The target is a cell envelope-related Asp23 family protein from Actinomycetes.

Target sequence: MTSAPEPDRAERLAALVLAVPDVADLHGGQFGEVATYLPGRRVSGISLTEDACAVHISVRYPANVVEVAARVRAALAAELAVPVHVTVEDVRSEGHPR

Starting antibody Fv, numbered sequentially along each chain: VH: QVQLQESGPGLVKPSETLSLTCTVSGFTYKYPFDHWVRQAPGKGLEWLGVIVGGWVTKYNTPFTSRLTISVDTSKNQFSLKLSSVTAADTAVYYCARSRRNDDYHWGQGTLVTVSS VL: EIVLTQSPDFQSVTPKEKVTITCRASQSVGSSLHWYQQKPDQSPKLLIKHATTLESGIPSRFSGSGSGTDFTLTINSLEAEDAATYYCQQLFSWPLTFGQGTKLEIK

Predicted starting complex, target first:
Amino acid sequence: MTSAPEPDRAERLAALVLAVPDVADLHGGQFGEVATYLPGRRVSGISLTEDACAVHISVRYPANVVEVAARVRAALAAELAVPVHVTVEDVRSEGHPR
Amino acid sequence: QVQLQESGPGLVKPSETLSLTCTVSGFTYKYPFDHWVRQAPGKGLEWLGVIVGGWVTKYNTPFTSRLTISVDTSKNQFSLKLSSVTAADTAVYYCARSRRNDDYHWGQGTLVTVSS
Amino acid sequence: EIVLTQSPDFQSVTPKEKVTITCRASQSVGSSLHWYQQKPDQSPKLLIKHATTLESGIPSRFSGSGSGTDFTLTINSLEAEDAATYYCQQLFSWPLTFGQGTKLEIK
């Protein structure tokens, strides 16, 4: 029996973001520029540096984007020592696969 | 087509641990929301908890000390363990998988009876 | 935690009637509310997501309305197959919660 590998920090943050109600998805930016790159995979929508964590998301219509962004920021702030910057890239009427 | 099936013992003795597994077949999500819900005979639906992406858990308040939800991604399975059960835990247990807060897929449910 | 209170608990209805079921939340949930149908010995079936969006494959006689604290499920022309228990569920805040249910019977 093979167990799953331990999630990277970026993957753990992604799951925390997606667990916030009314987050529709993580968003990699217009050109896929917001991401964390791991061996053999990447985490879209999360960019963690020594100075800050950038998180880009889509929000479900008609949720309040300011409130959703604040809840995402709070969820990540409990896990990080750097500021968390949340950007809402779009608003969706329904969830889509990426 | 996504399909979910609960499995596990239908009879559990008081004070023991109720253990169920949900096997998912078909399409899966990168960050699935894997829920457990139960329904006591003749009663309403009760949300127990969720595991998101295989490791972020949220449990309903009465269950925080007794409930563990876990995942085996190699088998596309997630599990429920509820410790120290009593007759009040007799219910039909449903598993469900969603993508975020939509695209819900439910198992058919399995009755677990807690009997001394 | 957010409590959802449905009304009525039970309703006996005649086919082709318009049926209205309400769900009131103890605090605002925005539009983060789903409606489910459950027939005896079956798993719940999603009818309406996010307060107003009809799930694929659900007959158009079902509709949902409301936001904030007051929500309504409407069945515009009841059919015999709609005899079931209906639940609302909020998805705004952890823990997720269900209303207590509304049982519809034909007669």
């Amino acid at each position: 029996m093979t167990s799953a590998p331990e999630p990277d920090r970026a993957e753990r943050l992604a799951a925390l973001v997606l667990a916030v109600p009314d987050v529709a998805d993580l968003h990699g930016g217009q050109f896929g520029e917001v991401a964390t790159y791991l061996p053999g995979r990447r985490v879209s929508g999360i960019s963690l540096t020594e100075d800050a964590c950038a998180v880009h998301i889509s929000v479900r219509y008609p949720a309040n984007v300011v409130e959703v962004a604040a809840r995402v920021r709070a969820a990540l702030a409990a896990e990080l020592a750097v500021p968390v910057h949340v950007t809402v890239e779009d608003v969706r009427s329904e969830g889509h696969p990426r | 087509q996504v399909q979910l099936q609960e499995s596990g013992p239908g009879l559990v003795k008081p004070s023991e641990t109720l253990s169920l597994t949900c096997t998912v077949s078909g399409f899966t999500y990168k960050y699935p929301f894997d829920h457990w819900v139960r329904q006591a005979p003749g009663k309403g639906l009760e949300w127990l908890g969720v595991i998101v992406g295989g490791w972020v858990t949220k449990y309903n308040t009465p269950f925080t000390s007794r409930l563990t939800i876990s995942v085996d991604t190699s088998k596309n399975q997630f599990s429920l363990k509820l410790s120290s059960v009593t007759a009040a835990d007799t219910a039909v247990y449903y598993c469900a998988r969603s993508r975020r807060n939509d695209d819900y897929h439910w198992g058919q449910g399995t009755l677990v009876t807690v009997s001394s | 935690e957010i409590v959802l209170t449905q009304s009525p608990d039970f309703q006996s209805v005649t086919p082709k009637e318009k049926v209205t079921i309400t769900c009131r939340a103890s605090q605002s949930v925005g539009s983060s509310l789903h409606w489910y149908q459950q027939k005896p010995d079956q798993s719940p079936k999603l009818l309406i997501k996010h307060a107003t969006t009809l799930e694929s494959g659900i007959p158009s006689r079902f509709s949902g309305s409301g936001s904030g604290t007051d929500f309504t499920l409407t069945i515009n022309s009841l059919e015999a197959e709609d005899a079931a228990t209906y639940y609302c569920q909020q998805l705004f805040s952890w823990p997720l919660t269900f209303g207590q249910g509304t049982k519809l019977e034909i007669k």

All structures here are computed, and all effects on binding are predicted from them rather than measured.

## Trial 1

Mutating light serine 32 to tyrosine is predicted to weaken binding. The serine hydrogen-bonds to target Asp22 and Arg60, and a bulky ring may not fit between them. The variant has no reliable modelled pose to confirm this.

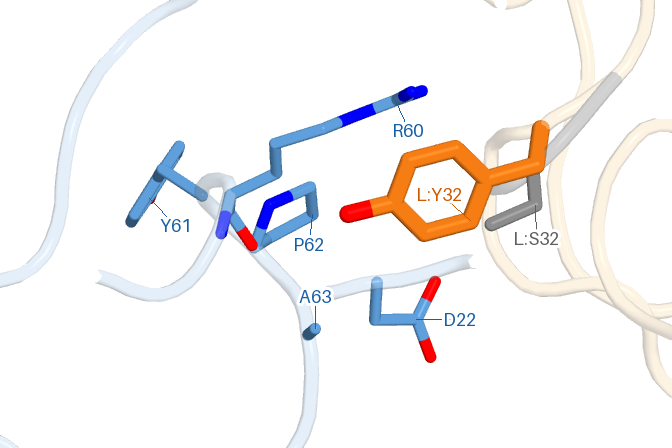
Light serine 32 (gray) to tyrosine (orange), with target residues including Asp22 and Arg60 in blue. Each close-up shows one of several predicted models, with close polar atoms joined by dashes; a bond that most other predictions lack is treated as absent in the text.

## Trial 2

Heavy valine 52 to glutamate ranks worse than the baseline, still the starting design. Valine rests against Ala19 in a target helix. The glutamate's placement is uncertain, but burying a charge on this nonpolar surface is probably costly.

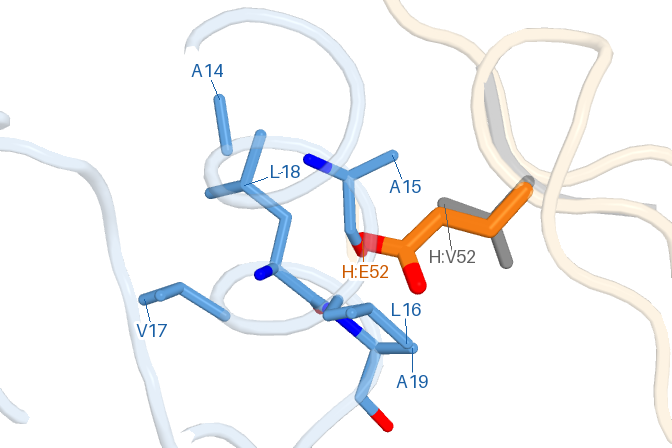
Heavy valine 52 to glutamate, overlaid on the baseline pose near target Ala15 and Ala19.

## Trial 3

Together, heavy phenylalanine 33 to arginine and light serine 93 to aspartate are predicted to be deleterious. The phenylalanine lies against target Leu18 and Ala19, while the serine only grazes target Pro21 and Arg71. The new contacts are unresolved; a charge on the hydrophobic patch is a plausible cause, though either mutation could be responsible.

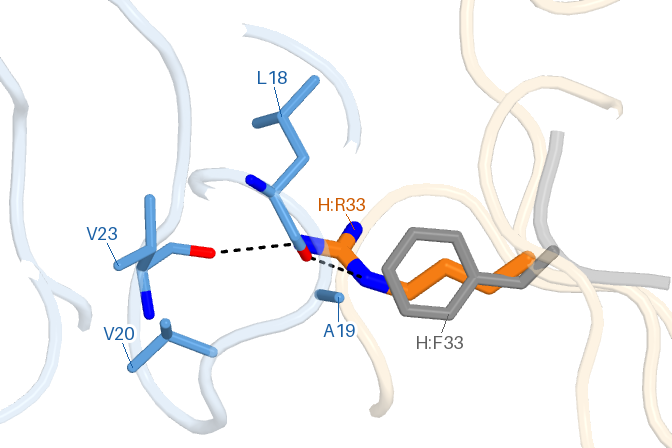
Heavy phenylalanine 33 to arginine, beside target Leu18 and Ala19.

## Trial 4

Combining heavy valine 56 to methionine with light phenylalanine 92 to tyrosine is predicted to destabilize the complex. The valine contacts target Ala15 and Leu16, and the phenylalanine meets target Arg71 through packing and a backbone hydrogen bond. Both replacements are larger, but without a dependable structure, crowding is conjecture.

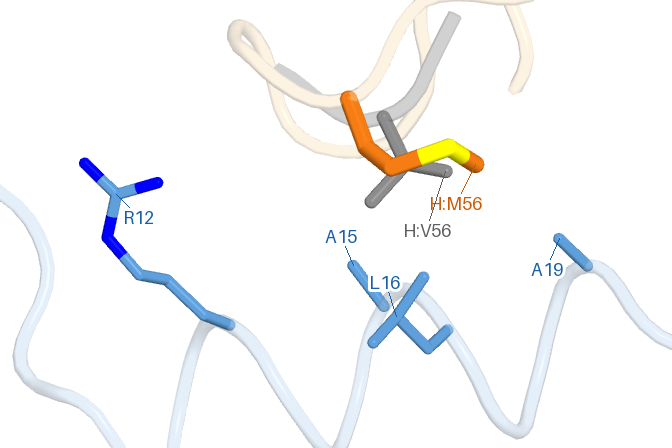
Heavy valine 56 to methionine, with target Arg12, Ala15 and Leu16.

## Trial 5

The pairing of light serine 32 to glutamine and light phenylalanine 92 to histidine ranks worse. Glutamine may be too long to reproduce the serine's bonds to target Asp22 and Arg60, and histidine offers target Arg71 a smaller, more polar ring. The pose is too uncertain to test either idea.

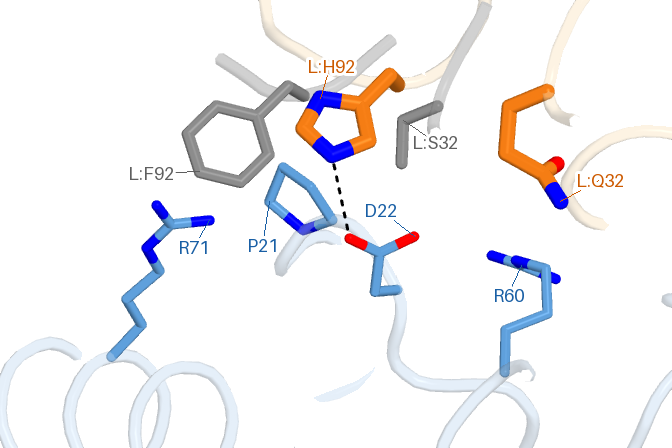
Light serine 32 to glutamine and phenylalanine 92 to histidine, with target Asp22, Arg60 and Arg71.

## Trial 6

Light histidine 50 to aspartate is predicted to be harmful. Histidine both packs against and hydrogen-bonds to target Arg60. Aspartate could in principle form a salt bridge, but no convincing pose emerges, suggesting that the ring's shape and reach matter more than opposite charge.

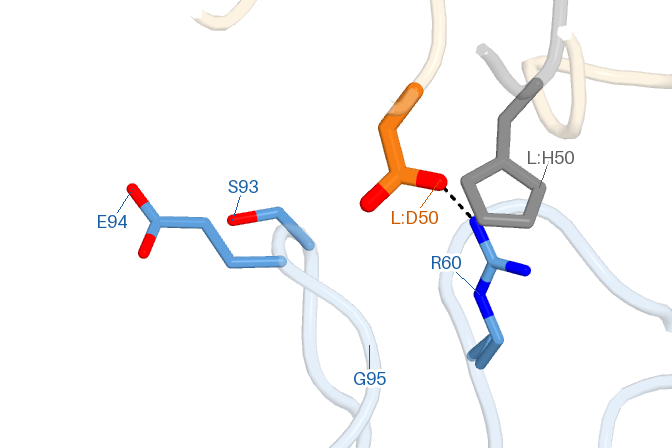
Light histidine 50 to aspartate, near target Arg60 and Glu94.

## Trial 7

Changing light tryptophan 94 to leucine is predicted to weaken binding. Tryptophan covers target Ala19 and hydrogen-bonds to its backbone. Leucine's side chain cannot donate such a bond, a likely explanation even though its own contacts are undetermined.

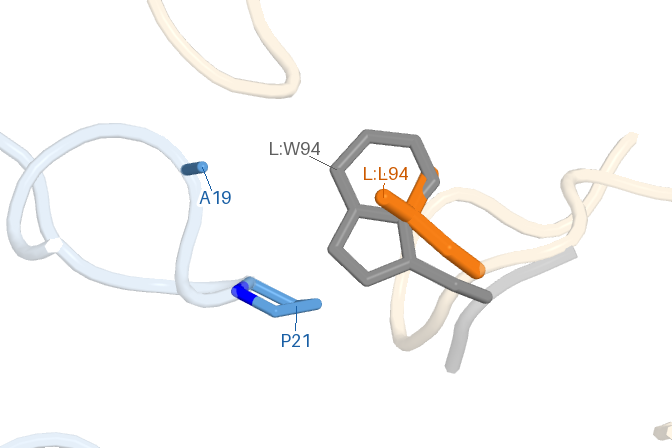
Light tryptophan 94 to leucine, superimposed on the baseline pose beside target Ala19 and Pro21.

## Trial 8

Light serine 31 to glutamine with light serine 93 to leucine is predicted to be deleterious. Light Ser31 hydrogen-bonds to target Arg60 and sits against target Pro62, whereas light Ser93 is peripheral. Either larger side chain might disturb the fit, but the variant cannot be positioned reliably.

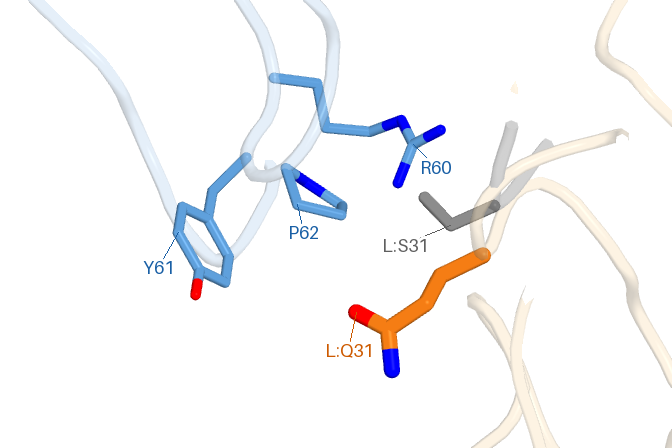
Light serine 31 to glutamine, with target Arg60, Tyr61 and Pro62.

## Trial 9

Heavy lysine 30 to leucine plus light tryptophan 94 to methionine ranks worse, so the starting design remains the baseline. The original side chains hydrogen-bond to the target backbone at Arg42 and Ala19, respectively. No trustworthy pose is available, but neither replacement can donate those bonds, which may explain the decline.

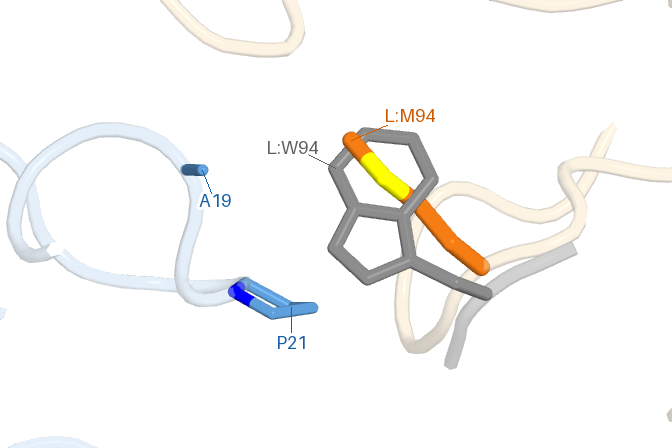
Light tryptophan 94 to methionine, near target Ala19 and Pro21.

## Trial 10

Heavy tryptophan 55 to leucine is predicted to strengthen binding greatly and is carried forward. Tryptophan spreads across target Pro7, Arg12 and Ala15. Leucine instead contacts target Glu11, and its backbone hydrogen-bonds to target Arg12.

The smaller side chain may let CDR-H2 settle more favorably against the helix. The gain comes despite lost packing of heavy Val52 on target Ala19 and of heavy Arg100 on target Ala24 and Asp25.

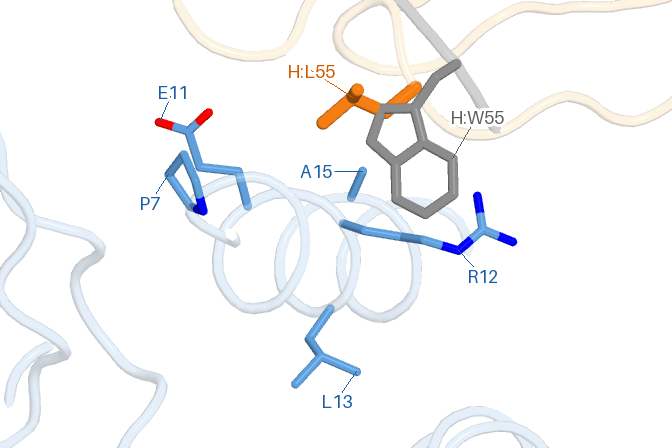
Heavy tryptophan 55 to leucine, with target Pro7, Glu11, Arg12 and Ala15.

## Trial 11

Heavy phenylalanine 33 to serine with light leucine 91 to tyrosine ranks far worse than the new baseline. Serine removes the ring that lies on target Leu18 and Ala19, while tyrosine adds bulk where leucine only brushes target Pro21. Lost packing or crowding could contribute, but the resulting arrangement is unclear.

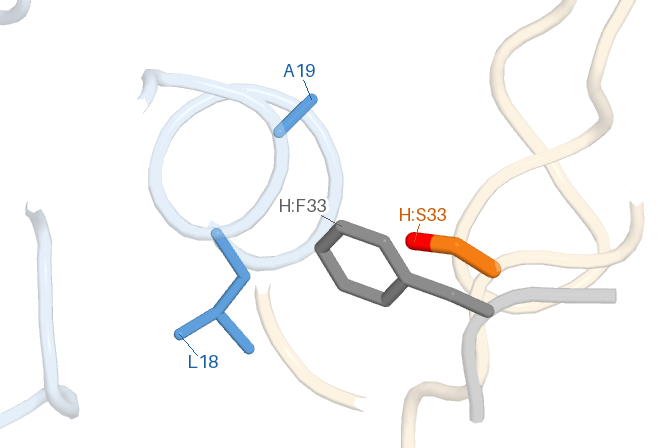
Heavy phenylalanine 33 to serine, beside target Leu18 and Ala19.

## Trial 12

Heavy arginine 99 to phenylalanine and light phenylalanine 92 to glycine are jointly predicted to be beneficial, and both enter the baseline. The arginine scarcely reaches target Ala24 and Glu94, whereas the new ring packs against target loop residues His96 and Pro97. Glycine gives up the packing and backbone bond to target Arg71 and only skims target Pro21. The new aromatic contact plausibly outweighs that loss, although neither mutation is tested alone.

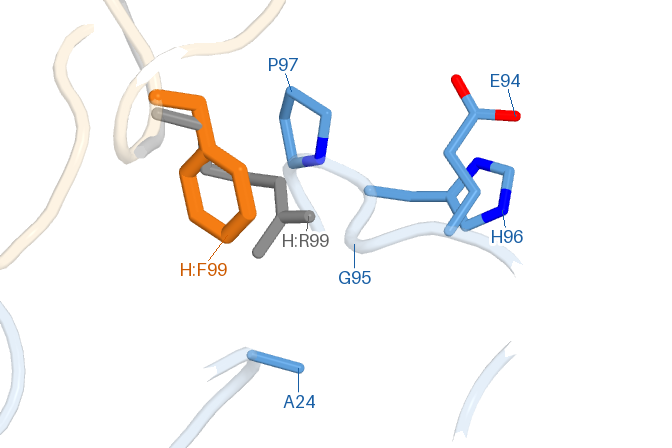
Heavy arginine 99 to phenylalanine, with target Ala24, Glu94, His96 and Pro97.

## Trial 13

Light serine 31 to threonine with light serine 32 to asparagine is predicted to stabilize the complex, and both are retained. Threonine keeps the hydrogen bond to target Arg60 and packs against target Pro62, which light Ser31 no longer does in the baseline. Asparagine preserves the bonds to target Asp22 and Arg60. The pair may fill the site better while leaving its polar network intact.

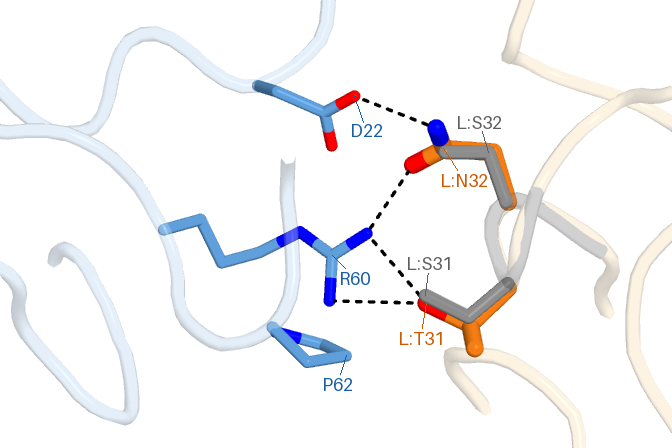
Light serine 31 to threonine and serine 32 to asparagine, with target Asp22, Arg60 and Pro62.

## Trial 14

Heavy phenylalanine 33 to tyrosine is predicted to be neutral and is not kept. In this baseline, phenylalanine makes only marginal contact with target Leu18 and Ala19; tyrosine packs against both and hydrogen-bonds to the backbone of that leucine. Heavy Val52 regains packing on target Ala19 while light Trp94 loses it, so the changes may cancel.

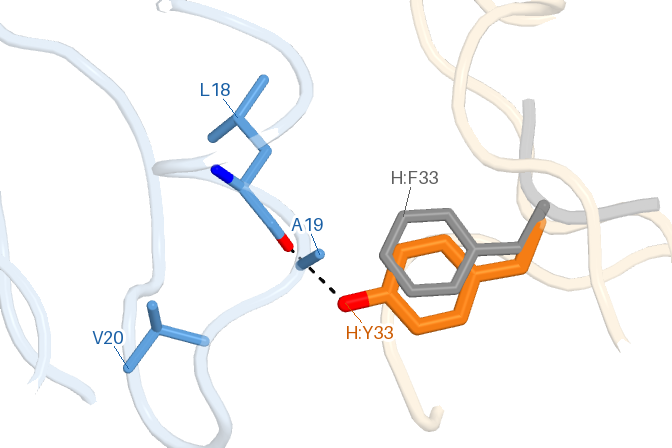
Heavy phenylalanine 33 to tyrosine, near target Leu18, Ala19 and Val20.

## Trial 15

Heavy arginine 100 to asparagine with light glycine 92 to tyrosine is predicted to be strongly deleterious. Asparagine retains the bond to the backbone of target Ala24 but loses the salt bridge to target Asp25 and packing on target Leu18. Heavy Val56 also loses contact with target Arg12. Tyrosine gains packing and hydrogen bonds with target Arg71, apparently too little to compensate.

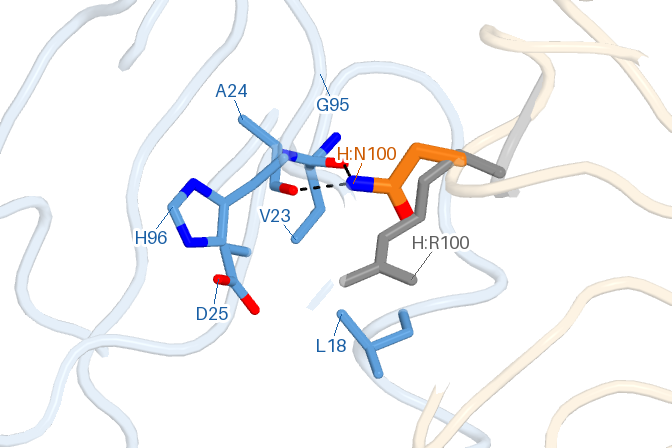
Heavy arginine 100 to asparagine, with target Leu18, Ala24 and Asp25.

## Trial 16

The combination of heavy tyrosine 31 to asparagine and heavy valine 56 to threonine is predicted to weaken binding substantially. Tyrosine spans target Ala14, Ala15 and Leu18, of which asparagine reaches only the last. Valine contacts target Arg12, Ala15 and Leu16, of which threonine keeps only the alanine. Heavy Leu55 picks up target Ala15 but loses its bond to target Arg12. Reduced nonpolar coverage of the helix is the likely shared cost.

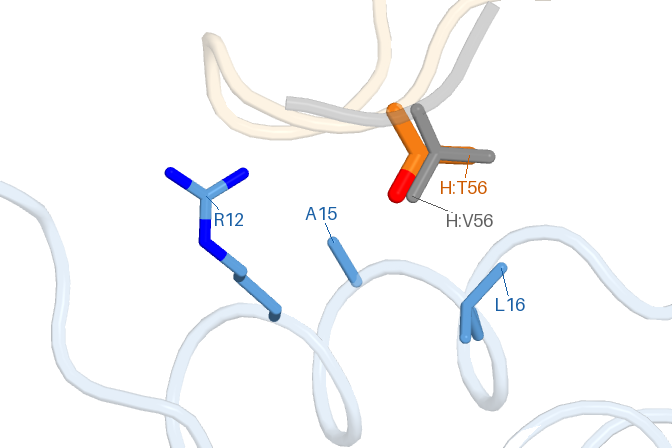
Heavy valine 56 to threonine, beside target Arg12, Ala15 and Leu16.

## Trial 17

Heavy arginine 100 to isoleucine plus light glycine 92 to methionine ranks far worse. Isoleucine touches target Ala24 but loses the arginine's hydrogen bond, salt bridge and packing on target Leu18. Methionine makes only glancing contacts, and heavy Val56 again separates from target Arg12. As in trial 15, loss of the arginine is a plausible cause, but both variants also replace the glycine.

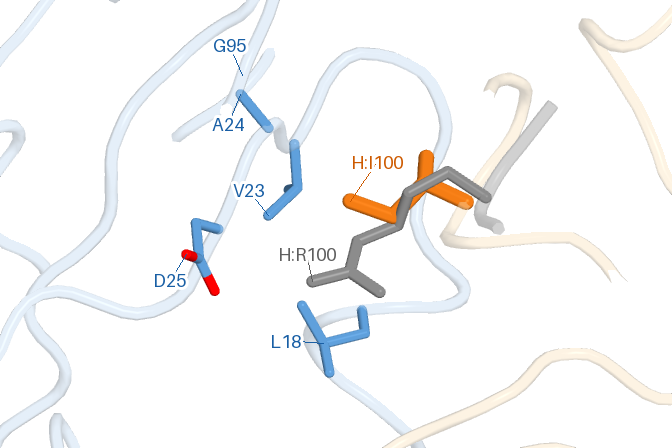
Heavy arginine 100 to isoleucine, with target Leu18, Ala24 and Asp25.

## Final design and target preferences

The best design is the baseline from trial 13, which ranks far better than the start and has a confidently predicted interface. It carries heavy Leu55 and Phe99 with light Thr31, Asn32 and Gly92.

Final sequence: VH: QVQLQESGPGLVKPSETLSLTCTVSGFTYKYPFDHWVRQAPGKGLEWLGVIVGGLVTKYNTPFTSRLTISVDTSKNQFSLKLSSVTAADTAVYYCARSFRNDDYHWGQGTLVTVSS VL: EIVLTQSPDFQSVTPKEKVTITCRASQSVGTNLHWYQQKPDQSPKLLIKHATTLESGIPSRFSGSGSGTDFTLTINSLEAEDAATYYCQQLGSWPLTFGQGTKLEIK

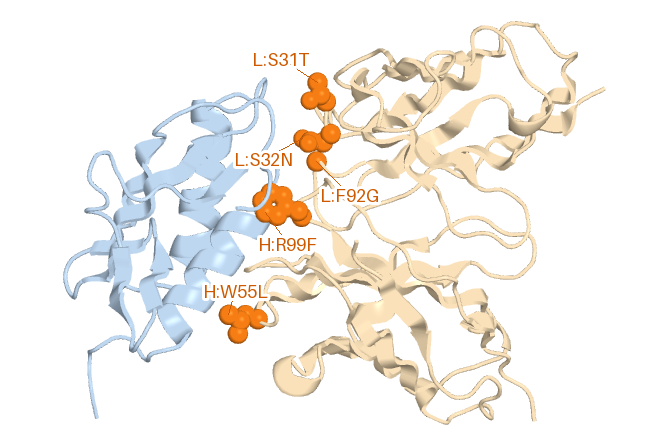
The final complex, with the target pale blue, the binder pale orange and side chains that differ from the start as orange spheres.

Along the target helix from Glu11 to Ala19, the predictions favor fitted, largely nonpolar side chains: aromatic rings at heavy 31 and 33, valines at heavy 52 and 56, and leucine rather than tryptophan at heavy 55, the only gain traced to a single mutation. Heavy Phe99 covers target Gly95 to Pro97, with heavy Phe27 and Tyr29 also meeting that proline.

The favored polar anchors are heavy Arg100 at target Ala24 and Asp25, and the donors heavy Lys30 and light Trp94 at the target backbone. Around target Asp22, Arg60 and Pro62, the preferred arrangement has compact hydrogen-bonding residues at light 31 and 32 and histidine at light 50. Contact between light 92 and target Arg71 appears dispensable.

The predictions disfavor new charges or small polar residues against the helix's nonpolar face, long or bulky residues at light 31 and 32, aspartate at light 50, and removal of the polar anchors. Preferences drawn from paired mutations remain less certain than those tested singly.